# Nanobody mutants against a PASTA domain-containing protein

Target, a PASTA domain-containing protein: MAKTHTAQISPARGPWVLYVVLLNAPGVPWPEYEFAPGETVPTLAERSRALNALGYVFTDGTEWRWNEVTVTPGDPTSAVRLFASIEVEEASG

Starting nanobody, numbered sequentially along the chain: QLQLVESGGGLVQAGGSMRLSCAASRNFEIPVVGWHRQAPGKQRELVAKIVFTLTDYADSVKGRFTISRDNTKNTVYLQMNSLKVEDTAVYYCAAGDPPSTDDYWGQGTQVTVSS

Here is the predicted structure of the unmutated complex.
């Protein structure tokens, strides 16, 4: 029925950014929202407002799932990059 | 600057298989990596993409192509099976840091599928 996408937050190169991953849509920029500098991790309410501003809502029954990757794979002293994902749907009218 | 170098392209008969490799510079992990292709006279199109742990494929290659990465080697692969003449194209490796998906590009490797 409603098409499901994945939204993510990541602090890749500065402030946290929320974006909606558009699969099978080459050349289409992903919807994105940059959070204010100075926050370590956006709150659940801040993420929800950002997502809504992009025209999306959480899929019912889902919650953010946190993951980590190492910047230098195979190195136990490597810095870690955090990201989180959740299922979302376009807001219906 | 991140540098990407593709290899593994060449001539292959229809129905055959081929694996492309994309080596990245050693000091960098990029969350978005992928393969694009451009056939003569056509627009460049996405073939396959990895975003952190998510994968995406163009409908035309689903079930035939597999993208993977080996982060210990800073290398992204495209395994192409059941190749068709219409898969003939220059294949490009691309990488980006979300929300960007294609900040860095390789120079491409030719894949030619003969009937």
């Amino acid at each position: 029925m409603a098409k499901t996408h994945t939204a993510q937050i990541s602090p890749a190169r500065g402030p946290w950014v929320l974006y909606v991953v558009l699969l099978n849509a080459p050349g289409v920029p992903w919807p994105e929202y940059e959070f204010a500098p100075g926050e370590t991790v956006p709150t659940l309410a801040e993420r929800s407002r950002a997502l809504n501003a992009l025209g999306y809502v959480f899929t019912d029954g889902t919650e953010w799932r946190w993951n980590e990757v190492t910047v230098t794979p195979g190195d136990p002293t490597s810095a870690v990059r955090l990201f989180a994902s959740i299922e979302v749907e376009e807001a219906s009218g | 600057q991140l540098q990407l170098v593709e290899s593994g392209g060449g001539l292959v008969q229809a129905g055959g298989s081929m694996r492309l490799s994309c080596a990245a510079s050693r000091n960098f992990e990029i969350p978005v990596v992928g393969w694009h292709r451009q056939a003569p006279g056509k627009q460049r199109e996405l073939v396959a993409k990895i975003v952190f742990t998510l994968t995406d494929y163009a409908d035309s290659v689903k079930g035939r192509f597999t993208i993977s990465r080996d982060n210990t080697k800073n290398t992204v692969y495209l395994q192409m099976n059941s190749l068709k003449v219409e898969d003939t194209a220059v294949y490009y490796c691309a990488a980006g840091d979300p929300p960007s998906t294609d900040d860095y590009w390789g120079q491409g490797t030719q894949v030619t599928v003969s009937s």

Every structure and every effect of a mutation described here is a computational prediction, not a measurement.

## 1. Asp56Trp

Asp56Trp, in CDR2 of the nanobody, is predicted to weaken binding relative to the starting sequence, our first template. Asp56 lies against target Leu23 and hydrogen-bonds to the backbone of target Asn24. The mutant cannot be placed reliably on the target, so we can only infer that a bulky indole is a poor substitute for this small polar group.

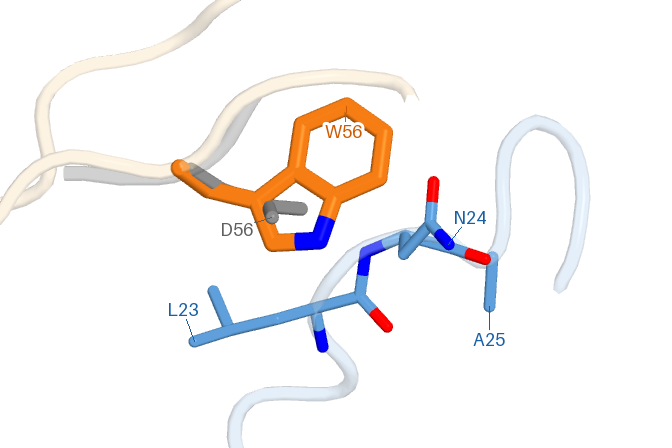
Asp56Trp, overlaid on the template's pose near target Leu23, Asn24 and Ala25, with the old side chain gray, the new one orange and target residues blue. Each close-up shows one of several predicted models, with close polar atoms joined by dashes; the discussion ignores those that don't recur across predictions.

## 2. Tyr104Ile

The CDR3 mutation Tyr104Ile leaves predicted binding about the same. Tyr104 only grazes target Arg13, and isoleucine makes no consistent contact, so there seems little to lose here. Over in CDR1, Phe28 gains contact with target Val71, while Glu29 gains a backbone hydrogen bond to that valine and touches target Pro73. These bring no net advantage, and the template keeps Tyr104.

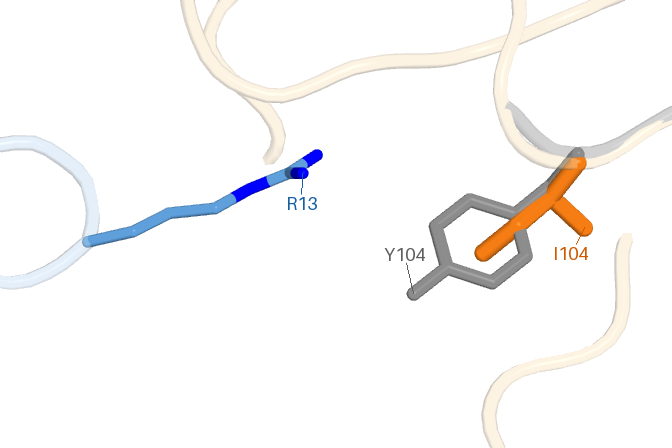
Tyr104Ile with target Arg13.

## 3. Asp97Ser

With Asp97Ser, also in CDR3, the nanobody is predicted to bind about as tightly as before. Asp97 rests against target Ala12 and Arg13 and forms salt bridges with target Arg13 and Arg81. Serine gives up the charge and only brushes Ala12 and Arg13. The salt bridges may be worth little overall, as often happens when charged groups must shed water to pair. The template is unchanged.

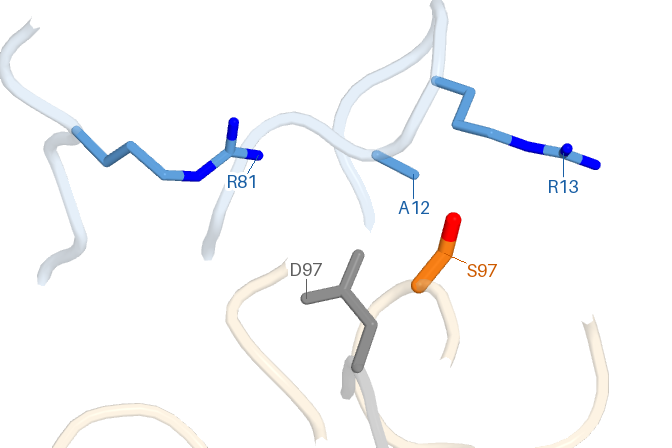
Asp97Ser with target Ala12, Arg13 and Arg81.

## 4. Val51Gln

Val51Gln, in CDR2, is predicted to weaken binding greatly. Val51 sits against target Val21 and Trp30, a hydrophobic surface well matched to a small branched hydrocarbon. No dependable binding arrangement emerges for the mutant. A likely reason is that glutamine brings a polar amide into a site with little to satisfy its hydrogen bonds. Valine stays.

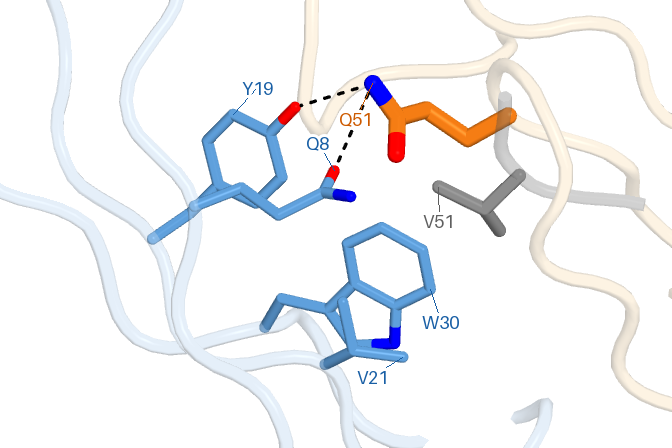
Val51Gln with target Gln8, Tyr19, Val21 and Trp30.

## 5. Glu29Asp

Shortening a CDR1 side chain with Glu29Asp has no clear effect on predicted binding. Glutamate and aspartate both lie against target Val71. Exchanging one carboxylate for another preserves the chemistry facing this nonpolar residue, which may be why so little changes. The mutation is not kept.

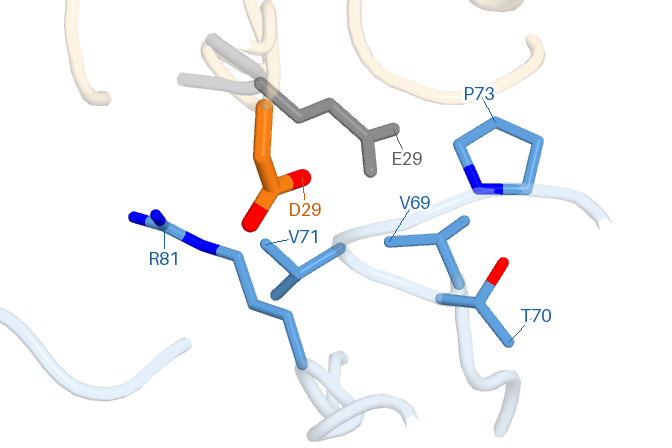
Glu29Asp with target Val69, Thr70, Val71, Pro73 and Arg81.

## 6. Phe52Trp

The CDR2 mutant Phe52Trp is predicted to bind much like the template. Phe52 contacts target Ser10, Arg81 and Phe83. Tryptophan preserves those contacts, reaches target Val69 and hydrogen-bonds to target Tyr19. The site appears to accept a larger aromatic ring, but added contacts need not add predicted affinity. The template retains phenylalanine.

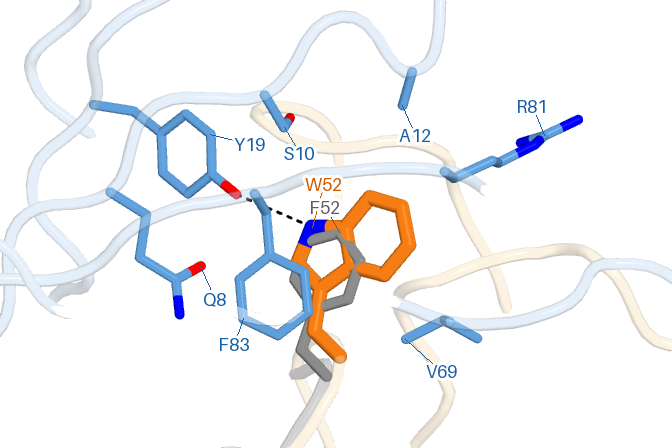
Phe52Trp among target residues including Ser10, Tyr19, Val69, Arg81 and Phe83.

## 7. Glu29Tyr

Glu29Tyr, in CDR1, is predicted to strengthen binding greatly. Where glutamate meets only target Val71, tyrosine lies against both Val69 and Val71, and its backbone hydrogen-bonds to the backbone of Val71.

An aromatic ring plausibly covers these target valines better than either acidic side chain does, without the cost of partly burying a charge. The hydrogen bond alone is an unlikely explanation, since it also appears in mutant 2 without benefit. This mutant becomes the template.

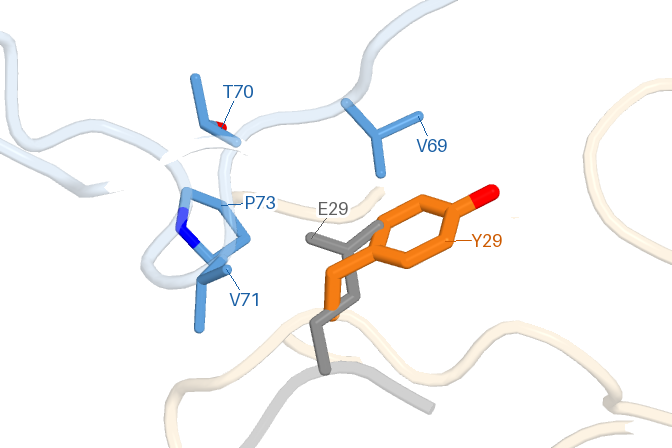
Glu29Tyr with target Val69, Thr70, Val71 and Pro73.

## 8. Asn27Met, Phe28Leu, Lys49Met and Val51Phe

Together, Asn27Met and Phe28Leu in CDR1 and Lys49Met and Val51Phe in CDR2 are predicted to weaken binding. The first three positions start with only glancing contacts. Now Met27 rests on target Val71, the Leu28 backbone hydrogen-bonds to target Arg81, and Met49 meets target Leu23. Phe51 keeps valine's partners, target Val21 and Trp30, and adds Gln8 and Tyr19.

However, the nanobody shifts. Its Tyr29 leaves target Val69 and Val71 for Pro11 and Ala12, and trades its backbone hydrogen bond with Val71 for one with Arg81. That displacement may outweigh the local gains, though no single mutation can be blamed. None is carried forward.

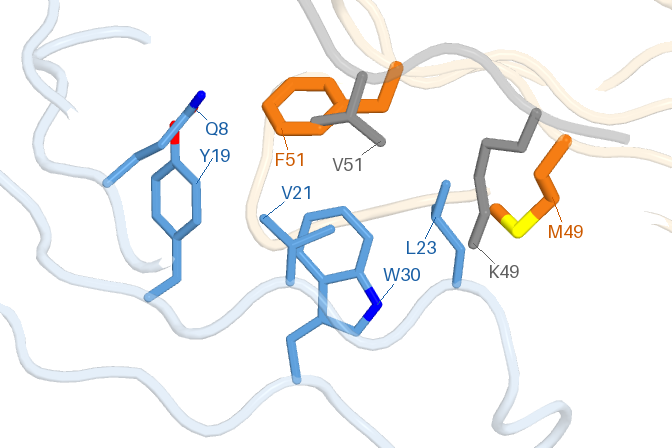
Val51Phe and Lys49Met with target Gln8, Tyr19, Val21, Leu23 and Trp30.

## 9. Tyr29Ile, Phe52Met, Leu54Gly and Thr55Leu

The mutant combining Tyr29Ile in CDR1 with Phe52Met, Leu54Gly and Thr55Leu in CDR2 is predicted to bind far more weakly. In the template, Tyr29 covers target Val69 and Val71, Phe52 meets target Ser10, Arg81 and Phe83, and Leu54 lies on target Thr6 and Val21. Thr55 just skims target Leu23.

The mutant's placement is too uncertain to assign new contacts. Removing two aromatic rings and a leucine side chain at once probably strips away much of the hydrophobic fit. The template stands.

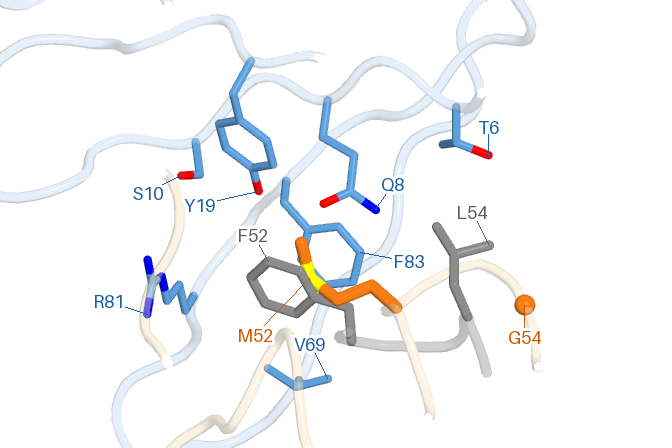
Phe52Met and Leu54Gly among target residues including Thr6, Ser10, Arg81 and Phe83.

## 10. Tyr29Leu, Val51Ile, Leu54Phe and Pro98Val

Tyr29Leu, Val51Ile, Leu54Phe and Pro98Val, spread across all three CDRs, are predicted to weaken binding sharply. Leu29 retains tyrosine's contacts with target Val69 and Val71, including the backbone hydrogen bond. Ile51 exchanges target Val21 for Tyr19, and Phe54 exchanges the same valine for target Gln8. Val98 loses proline's contact with target Tyr19 and only grazes Ala12 and Glu32. Nearby, nanobody Thr101 leaves target Trp30, while nanobody Asp103 gains a salt bridge with target Arg13.

All the new side chains are hydrophobic, which suggests that shape matters too, but their separate effects are unknown. The set is dropped.

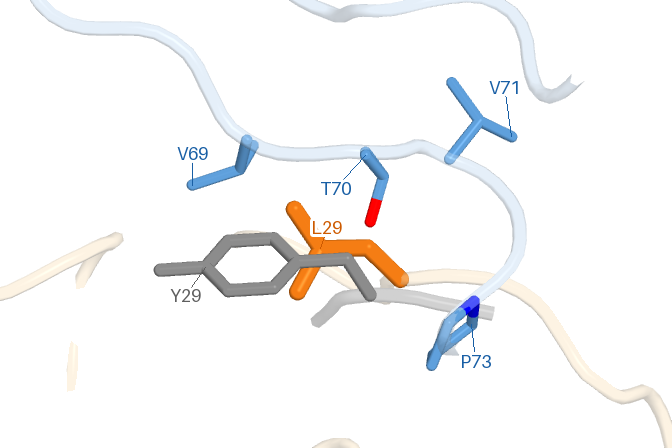
Tyr29Leu with target Val69, Thr70, Val71 and Pro73.

## 11. Tyr57Ala

Trimming a CDR2 side chain with Tyr57Ala is predicted to strengthen binding. Both tyrosine and alanine hardly reach target Asn24, so the local contacts do not explain the result.

Elsewhere, nanobody Asn27 gains a hydrogen bond to the backbone of target Pro73, Tyr29 reaches that same proline, and Phe52 meets target Val69. Nanobody Asp56 loses its hydrogen bond to target Asn24, and framework Asn71 leaves target Pro73. Removing the ring may let the loops settle differently. This mutant becomes the template.

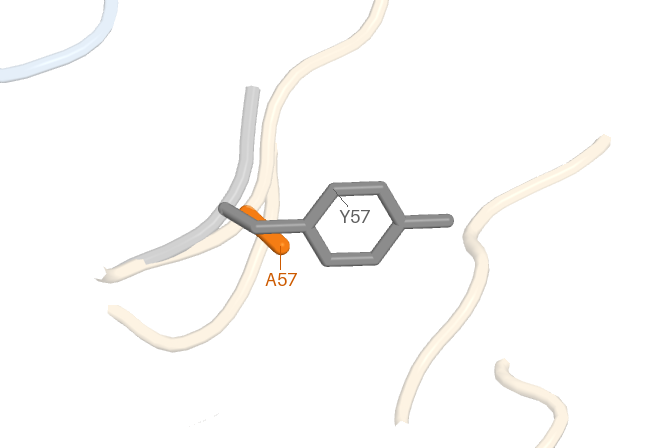
Tyr57Ala, with no target residue close enough to be drawn.

## 12. Asp97Glu

Predicted binding is essentially unchanged by Asp97Glu in CDR3. In the current template Asp97 forms a salt bridge with target Arg81, and the longer glutamate does the same. Nanobody Pro99 also gains contact with target Trp30. As with serine earlier, the position seems tolerant, and the template is left as it is.

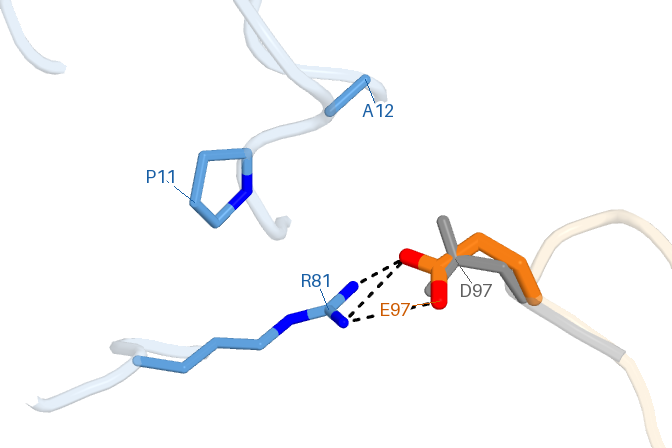
Asp97Glu with target Pro11, Ala12 and Arg81.

## 13. Phe28Ile, Val32Gly, Leu54Ile and Asp97Glu

With Phe28Ile and Val32Gly in CDR1, Leu54Ile in CDR2 and Asp97Glu in CDR3, the nanobody is predicted to bind more tightly. Ile28, like phenylalanine, only brushes target Val71 and Pro73, and Gly32 loses a faint contact with target Trp30. Ile54 keeps target Thr6 and Val21 and adds Gln8. Glu97 keeps the salt bridge with target Arg81 and also lies against Arg13.

Around them, nanobody Asp56 regains its hydrogen bond to the backbone of target Asn24, and framework Lys62 bonds to that asparagine too. Nanobody Val51 moves from target Val21 to Tyr19, Phe52 leaves target Val69, and Thr101 leaves target Trp30. Asp97Glu alone is neutral, so the gain probably involves the other mutations, singly or in combination. All four enter the template.

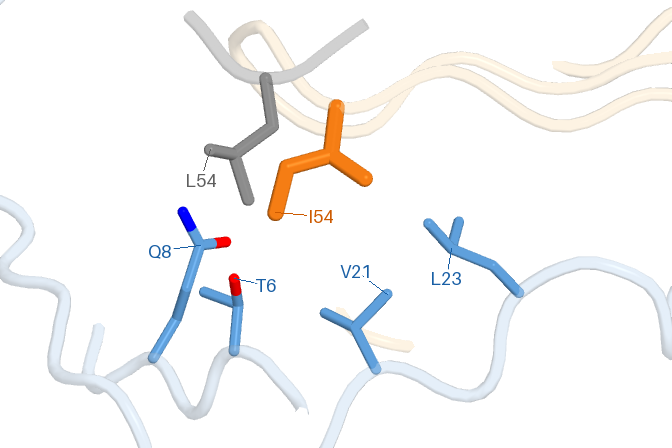
Leu54Ile with target Thr6, Gln8, Val21 and Leu23.

## 14. Asn27Tyr

Asn27Tyr, in CDR1, is predicted neither to strengthen nor to weaken binding appreciably. Asn27 hydrogen-bonds to the backbone of target Pro73. Tyrosine instead lies against that proline, while nanobody Tyr29 loses contact with it. The new ring contact seems roughly to repay what is lost, and asparagine stays.

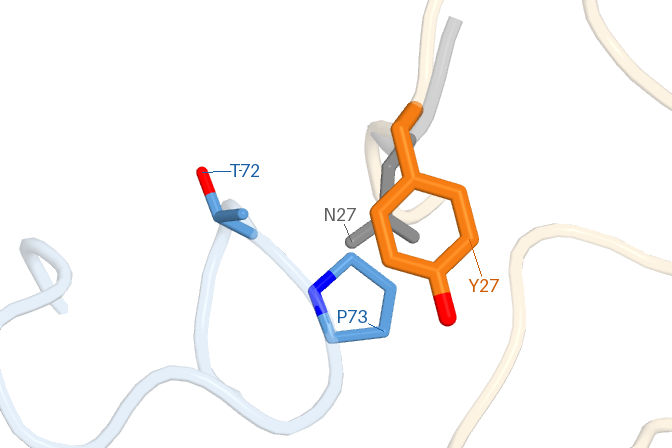
Asn27Tyr with target Thr72 and Pro73.

## 15. Phe52Ile

The CDR2 mutant Phe52Ile is predicted to bind more weakly. Phe52 spans target Ser10 and Phe83, whereas isoleucine reaches only Phe83. Since tryptophan is tolerated here in an earlier template, the site seems to favor a broad aromatic face over a shorter, branched hydrocarbon. The template keeps Phe52.

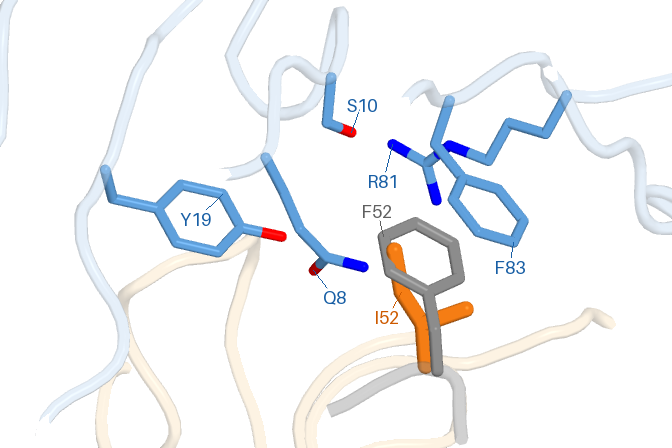
Phe52Ile with target Gln8, Ser10, Tyr19, Arg81 and Phe83.

## 16. Tyr29Val, Pro31Asp, Ala57Tyr and Glu97Asp

Combining Tyr29Val and Pro31Asp in CDR1 with the reversions Ala57Tyr and Glu97Asp is predicted to weaken binding. Val29 still meets target Val69 and Val71 but loses Pro73 and the backbone hydrogen bond. Asp31 replaces a light contact on target Arg81 with a salt bridge to Arg13. Tyr57, like alanine, scarcely reaches the target. Asp97 rests on target Ala12, giving up glutamate's contact with Arg13 and salt bridge with Arg81.

Nanobody Asn27 now hydrogen-bonds through its backbone to target Arg13 instead of to Pro73, and Ile54 leaves target Thr6. Nanobody Arg26 comes up against target Arg13, bringing like charges together. That repulsion, the smaller residue 29 and the undoing of Tyr57Ala could all contribute. The template is retained.

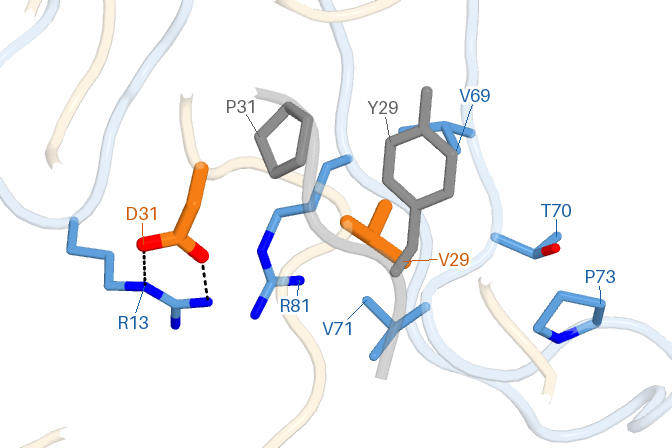
Tyr29Val and Pro31Asp with target Arg13, Val69, Thr70, Val71, Pro73 and Arg81.

## What the target wants from a binder

The best design overall is mutant 13: QLQLVESGGGLVQAGGSMRLSCAASRNIYIPGVGWHRQAPGKQRELVAKIVFTITDAADSVKGRFTISRDNTKNTVYLQMNSLKVEDTAVYYCAAGEPPSTDDYWGQGTQVTVSS

It carries Phe28Ile, Glu29Tyr, Val32Gly, Leu54Ile, Tyr57Ala and Asp97Glu. Its interface is modelled with confidence, and it is predicted to bind far more tightly than the starting nanobody.

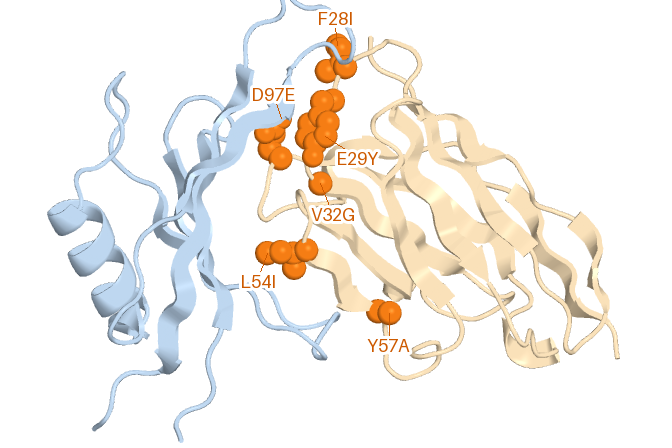
The whole final complex, with the target pale blue, the nanobody pale orange and side chains that differ from the start as orange spheres.

In CDR1, the predictions favor tyrosine at position 29, lying across target Val69, Val71 and Pro73 with its backbone bonded to Val71. It gives the largest gain of any single mutation. Every mutant that replaces it fares worse, although each also carries other changes.

In CDR2, they favor a compact hydrophobic valine at 51 against target Trp30 and Tyr19, and an aromatic ring at 52 against target Ser10 and Phe83. An aliphatic side chain at 54 suits target Thr6 and Val21, though that position is never varied alone. Aspartate is preferred to tryptophan at 56, beside target Leu23 and Asn24, and alanine to tyrosine at 57.

In CDR3, Pro98 and Pro99 rest against target Tyr19, with Pro99 also reaching target Trp30 and Glu32. Position 97 is permissive despite its salt bridge with target Arg81, and nanobody positions 27 and 104 also tolerate the single mutations tried.

The predictions argue against a polar side chain such as glutamine at 51, loss of the ring at 52 and bulk at 56 or 57. They also disfavor combinations that gain scattered contacts while pulling nanobody Tyr29 off the target's valines.